# Substitutions in a minibinder against a spider helitron domain

The surface covered by this 76-residue minibinder was a largely helical patch, with adjoining loops, on a Helitron helicase-like domain-containing protein from Araneus ventricosus. All structures and binding outcomes here came from computation, and none was measured.

Target sequence: MQGFLEGDQHWYDTLNETIQTRAPFQLRLLFATICGFGKVNNIPELWFRYKDALSEDFVRQYSEDSGPQYALAEIEEFLKYYNSNS

Starting binder: NPRLRQLRGDVRDAEIMIRIAKNKKADVKASGDPKAAAQIRNIDRFIADTKGLRKKYAFKEKEALKEAKAKGESTN

This is the structural model for those sequences.
């Protein structure tokens, strides 16, 4: 069986370096940029890996249940803004 | 100094975002896609906005550095 792991590893490397800044808002901007303009093979897996870091401030402000929903809403709003203008 | 490190990280993140967008622009230019011109306009707008964000963070970092020096705090 040949190798099948590829494509997304450099995104994980990039996000791991950035997560050390501890700025959930900034991490969400970068995540949205990667999803909207990068070539990502498995977006749900990327989201699952960084969900806690992407949601940290919203979880603290609201709850474990709703925090990730607020994080996703912000990411979607960013993507929508740059995808709808022409 | 945690504040300075965060602002420097914000500048670095903006630079990464610009690099990602420029790489996408190059791919779109090479694609032959009939919608390439519209995609490039959106990418250029994103790059311009992100350069503005980088400038904002760089200004805040410069001001925080002045404050740290005035207070005798670490600048690293």
């Amino acid at each position: 069986m040949q190798g099948f792991l590829e494509g997304d590893q450099h995104w994980y490397d990039t996000l791991n370096e950035t997560i050390q800044t501890r700025a959930p808002f900034q991490l969400r901007l970068l995540f949205a940029t990667i999803c909207g303009f990068g070539k990502v093979n498995n977006i749900p897996e990327l989201w699952f890996r960084y969900k806690d870091a992407l949601s940290e401030d919203f979880v603290r402000q609201y709850s474990e249940d709703s925090g990730p929903q607020y994080a996703l809403a912000e990411i979607e709003e960013f993507l929508k803004y740059y995808n709808s203008n022409s | 100094n945690p504040r300075l490190r965060q602002l420097r990280g914000d500048v670095r993140d903006a630079e990464i975002m610009i690099r990602i967008a420029k790489n996408k622009k190059a791919d779109v230019k090479a694609s032959g896609d009939p919608k390439a011109a519209a995609q490039i306009r959106n990418i250029d707008r994103f790059i311009a906005d992100t350069k503005g964000l980088r400038k904002k963070y760089a200004f805040k970092e410069k001001e925080a550095l002045k404050e740290a020096k005035a207070k005798g705090e670490s600048t690293n």

Each mutant was compared with the reference, meaning the best design up to that point. All substitutions were in the binder, and target residues are labelled as such.

## Glutamate in place of Ile16, isoleucine in place of Met17

On the first helix, Ile16 grazed target Thr14 and Leu30, while Met17 packed against target Leu29, Leu30 and Thr33. Of the two designs, the reference was predicted to be by far the better binder. The mutant had no reliable pose. A charge beside this greasy patch, or the loss of methionine's reach, could have been responsible.

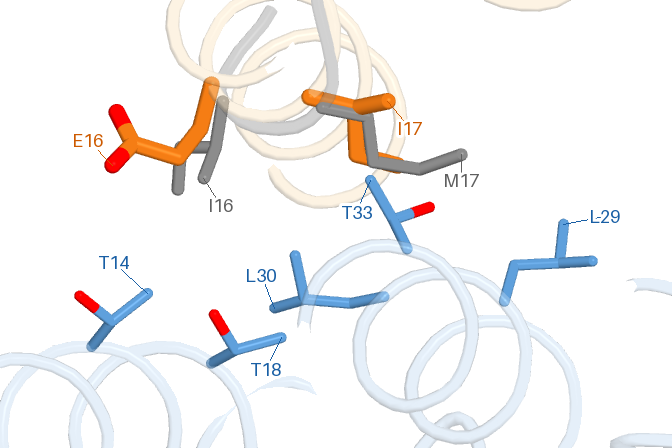
Glu16 and Ile17 laid onto the reference pose near target Leu29, Leu30 and Thr33, with old side chains gray, new ones orange and target residues blue. Here and below, any dashes link polar atoms that lie close in one sampled model; the text counts only contacts that most of the models share.

## Lysine in place of Ala30, valine in place of Asn42

Ala30 had no steady target contact, and Asn42, on the second helix, brushed target Tyr82 and Asn83. The prediction was that this mutant may well bind far less tightly than the reference. It found no convincing placement, and such light contacts did not explain why.

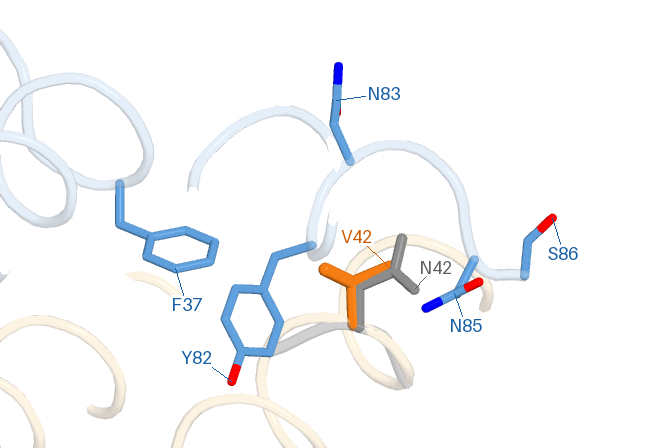
Valine in place of Asn42, laid onto the reference pose near target Tyr82 and Asn83.

## Lysine in place of Gln39

The binder's Gln39, on the second helix, made no lasting contact with the target. The mutant was predicted to associate about as readily as the reference, which stayed. Lysine made no lasting contact either, so the added charge probably lay outside the interface.

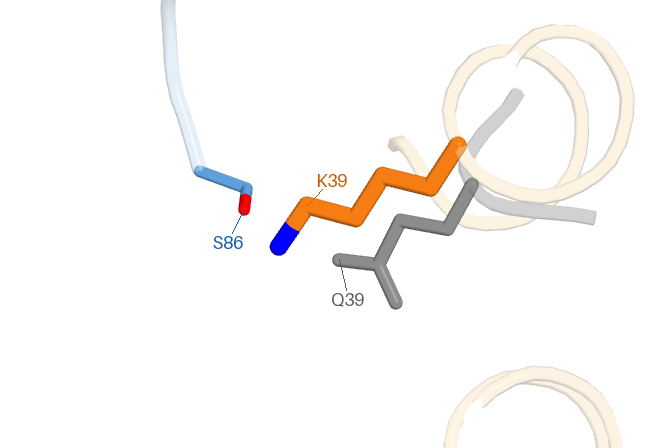
Lysine in place of Gln39, with target Ser86.

## Threonine in place of Asp13, methionine in place of Ile20

Asp13 lightly touched target Thr18 and Gln26, and Ile20, further along the first helix, packed against target Trp11, Thr33 and Phe37. The predicted winner was the reference, by a wide margin. No dependable pose emerged. Methionine may have fitted the aromatic site poorly, though losing the aspartate could equally have mattered.

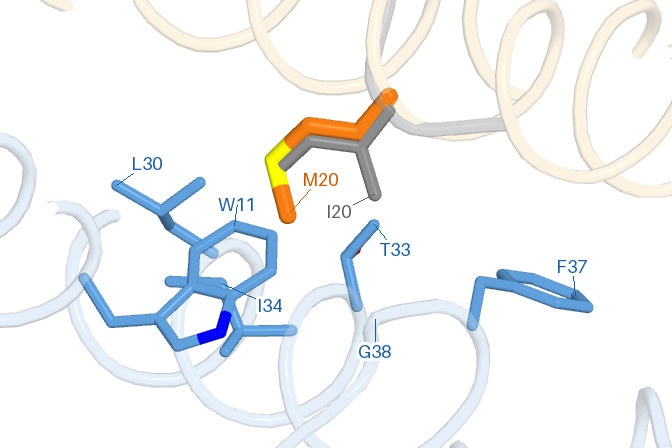
Methionine in place of Ile20, laid onto the reference pose near target Trp11, Thr33 and Phe37.

## Asparagine in place of Asp10, glutamine in place of Ala38

Asp10, early in the first helix, rested against target Gln26, while Ala38 on the second had no steady partner. This mutant was expected to bind more tightly and became the reference, carrying both substitutions forward. Asn10 still rested on target Gln26 and Gln38 gained no partner, so the contacts neither explained the gain nor singled out one substitution.

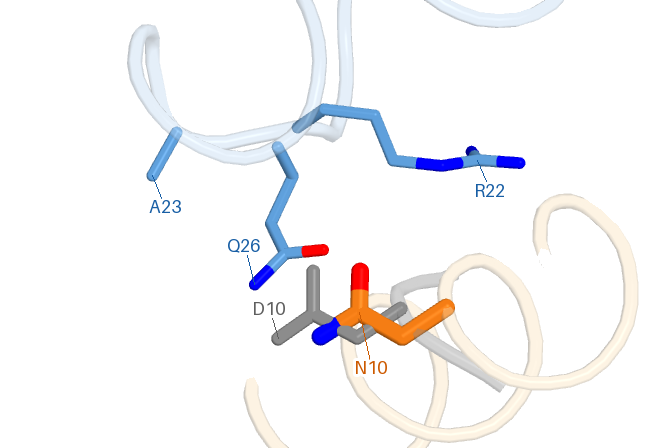
Asparagine in place of Asp10, with target Arg22, Ala23 and Gln26.

## Lysine in place of Arg12

Arg12, on the first helix, formed a salt bridge with target Glu17. The modelled mutant associated about as readily as the reference and was not kept. Lysine preserved both the positive charge and the bridge.

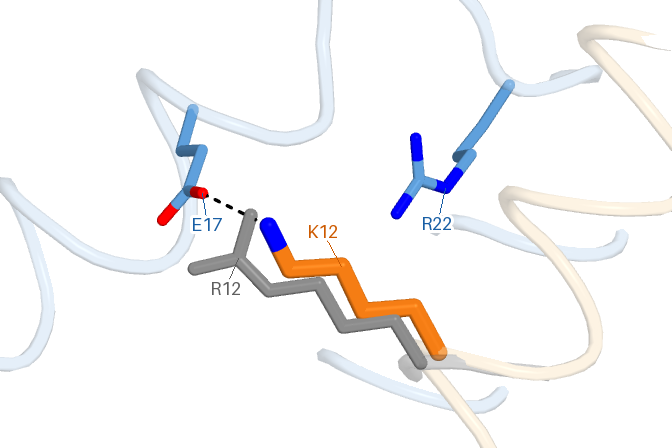
Lysine in place of Arg12, with target Glu17 and Arg22.

## Valine in place of Leu53

Leu53, on the second helix, only just reached target Leu29. Of the two designs, the reference was the far stronger predicted binder. The mutant could not be placed reliably. Valine is shorter and less suited to helices, so it may have disturbed the binder's own packing.

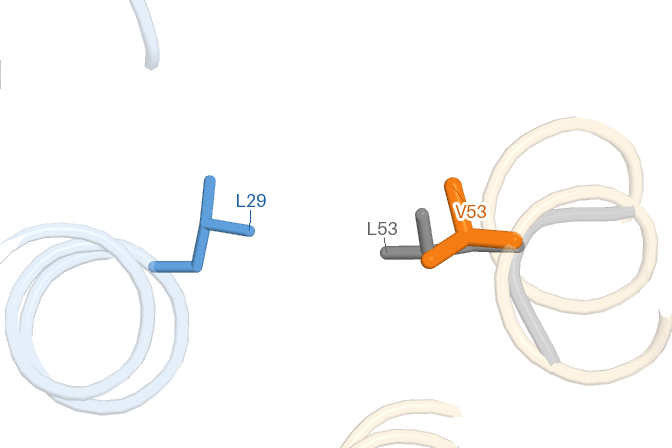
Valine in place of Leu53, laid onto the reference pose near target Leu29.

## Glutamine in place of Arg12

This substitution put a neutral side chain where arginine paired with target Glu17. By prediction, the mutant may well bind as tightly as the reference, which was retained. Gln12 merely grazed target Arg22, and both the salt bridge and the binder's Tyr57 hydrogen bond to target Gln26 disappeared. Neither seemed essential.

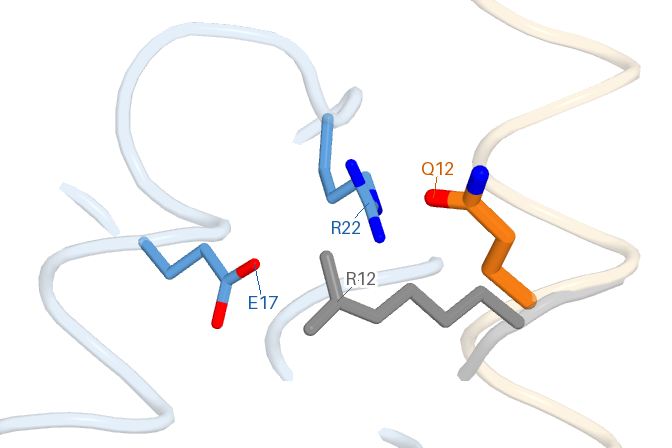
Glutamine in place of Arg12, with target Glu17 and Arg22.

## Tyrosine in place of Arg45

Arg45, on the second helix, lay against target Tyr82. The mutant was computed to associate far less readily than the reference. It had no trustworthy pose. Perhaps a rigid ring could not follow the target's tyrosine as arginine's flexible chain did.

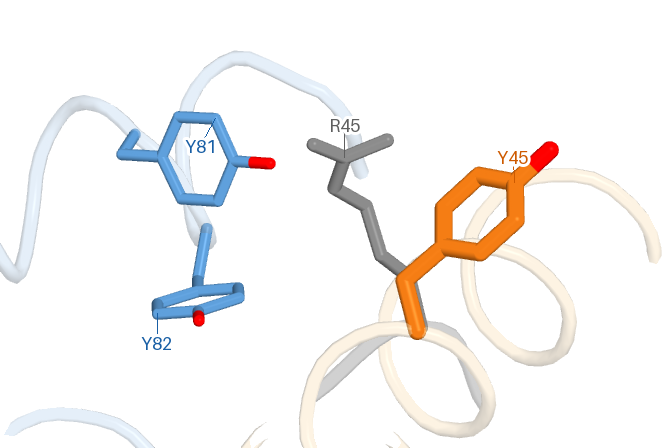
Tyrosine in place of Arg45, with target Tyr81 and Tyr82.

## Alanine in place of Asp13, methionine in place of Asn42

In this reference, Asp13 packed against target Arg22 and formed a salt bridge with it, while Asn42 packed on target Tyr82. Between the two designs, the prediction strongly favored the reference. The mutant lacked a credible pose. Alanine could not keep the bridge, but the longer methionine might also have crowded the tyrosine.

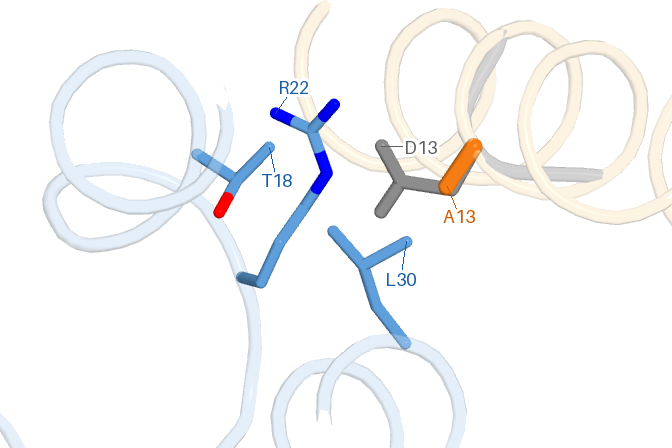
Alanine in place of Asp13, laid onto the reference pose near target Thr18, Arg22 and Leu30.

## Glutamine in place of Ala21

Ala21, on the first helix, sat just within reach of target Phe37. Taken alone, this substitution was expected to weaken binding greatly. No reliable complex formed, possibly because a larger polar side chain had too little room beside the ring.

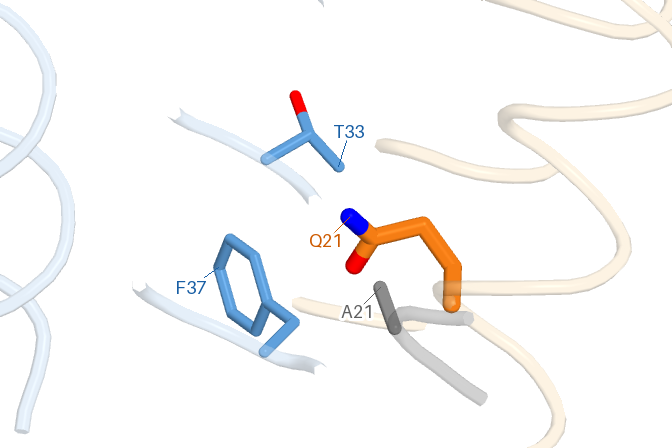
Glutamine in place of Ala21, with target Thr33 and Phe37.

## Lysine in place of Ala14

Ala14, on the first helix, had no consistent target contact. The mutant was predicted to associate far more readily and became the new reference. Lys14 donated a hydrogen bond to target Gln26, so its length and terminal amine probably engaged a polar group that alanine could not reach.

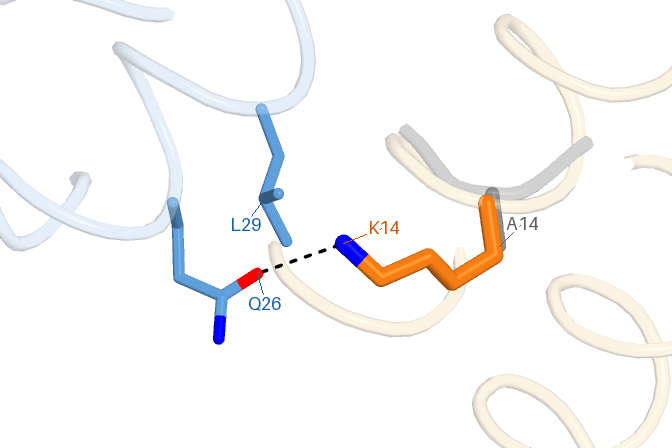
Lysine in place of Ala14, with target Gln26 and Leu29.

## Leucine in place of Asn10, arginine in place of Asp27

Asn10 packed on target Gln26, and Asp27, late in the first helix, formed a salt bridge with target Lys39. Neither design was the better predicted binder, so the reference stood. Leu10 kept the packing, Arg27 hydrogen-bonded to the backbone of target Phe37, and the binder's Met17 lost touch with target Leu29 and Leu30. Gains and losses may have cancelled.

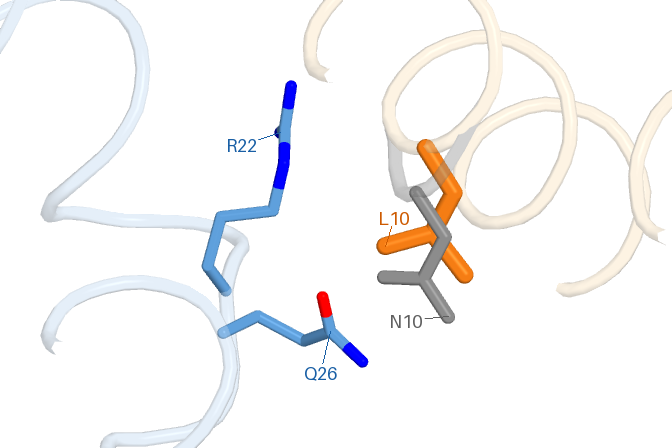
Leucine in place of Asn10, with target Arg22 and Gln26.

## Asparagine in place of Asp49

Asp49, on the second helix, packed against target Tyr82 and hydrogen-bonded to it. The model suggested that this mutant may well bind less tightly than the reference. Asn49 only skimmed target Tyr81. Elsewhere in the binder, Arg45 came off target Tyr82 and Met17 off target Leu29 and Leu30, although Ala21 now packed on target Phe37. A carboxylate probably held the tyrosine better than a neutral amide.

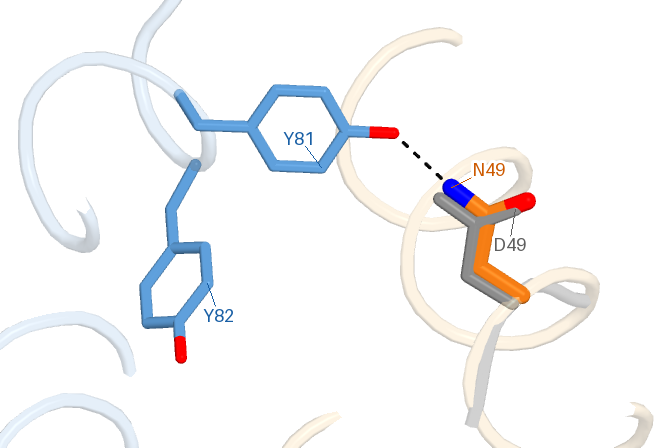
Asparagine in place of Asp49, with target Tyr81 and Tyr82.

## Threonine in place of Met17

Met17 spanned target Leu29, Leu30 and Thr33 in the reference. The mutant was expected to associate far less readily. It gave no convincing pose. Like the isoleucine tried earlier, threonine is shorter and branches near the backbone, so it probably could not cover this patch.

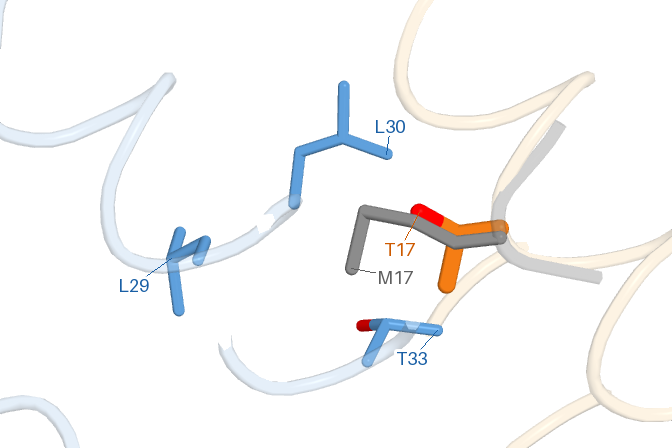
Threonine in place of Met17, with target Leu29, Leu30 and Thr33.

## Glutamate in place of Asp27

Asp27 was paired with target Lys39. Of the two designs, neither had a predicted advantage, and the reference was unchanged. Glutamate kept the salt bridge, and this peripheral site apparently accommodated the extra length.

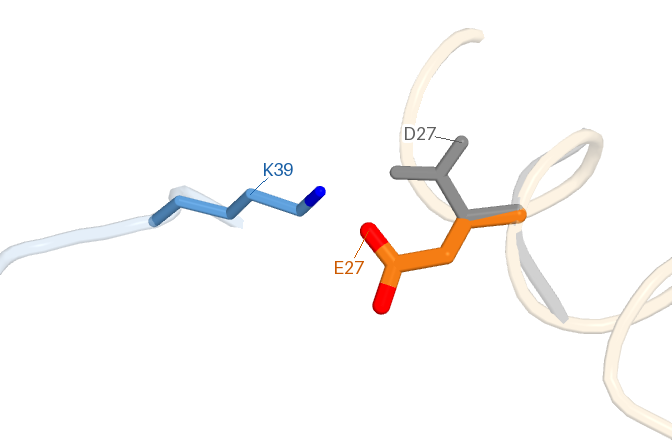
Glutamate in place of Asp27, with target Lys39.

## Glutamate in place of Asp13, arginine in place of Lys24

Asp13 held its salt bridge with target Arg22, and Lys24, on the first helix, lay against target Phe37. This mutant was predicted to bind far less tightly than the reference. Arg24 stayed on the ring, but Glu13 lost the bridge and packed on target Gln26 and Leu30. The binder's Asn10 left target Gln26 to hydrogen-bond with target Arg22. Misplacing the acid was a plausible cause, though it was not tested alone.

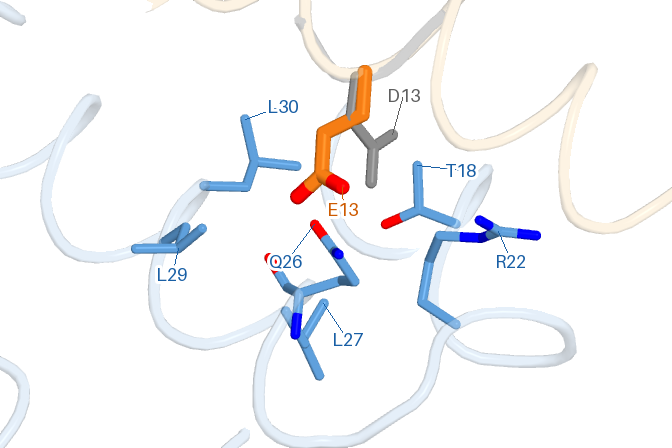
Glutamate in place of Asp13, with target Arg22, Gln26 and Leu30.

## The best design and what the target wanted

The best design carried asparagine in place of Asp10, lysine in place of Ala14 and glutamine in place of Ala38. It had a confidently modelled interface and far better predicted binding than the start.

Final binder: NPRLRQLRGNVRDKEIMIRIAKNKKADVKASGDPKAAQQIRNIDRFIADTKGLRKKYAFKEKEALKEAKAKGESTN

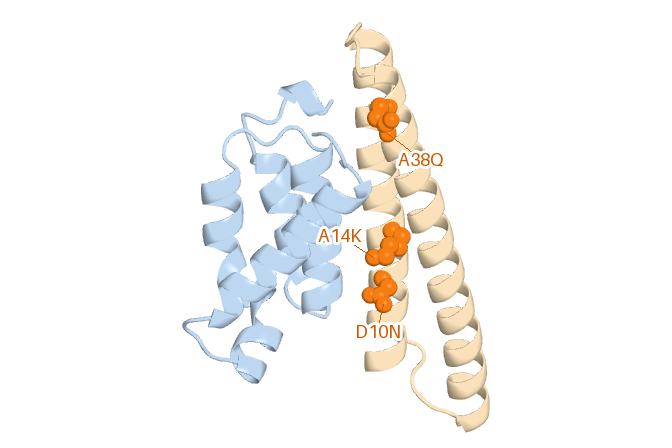
The final complex, with the target pale blue, the binder pale orange and the substituted side chains as orange spheres.

The predictions favored a nonpolar center, with the binder's long Met17 across target Leu29, Leu30 and Thr33. Binder Ile20, Ile43 and Phe46 gathered around target Phe37, although none was varied alone. Around this center, they favored Lys14 reaching target Gln26, and the flexible Arg45 and acidic Asp49 against target Tyr82. Asp13, paired with target Arg22, and Asn42, beside target Tyr82, also looked worth keeping, though both were only changed alongside other residues.

Binder positions 12, 27 and 39 tolerated the substitutions tried. The predictions argued against short branched residues at 17 and 53, a larger polar residue at 21, an aromatic ring at 45 and a neutral amide at 49.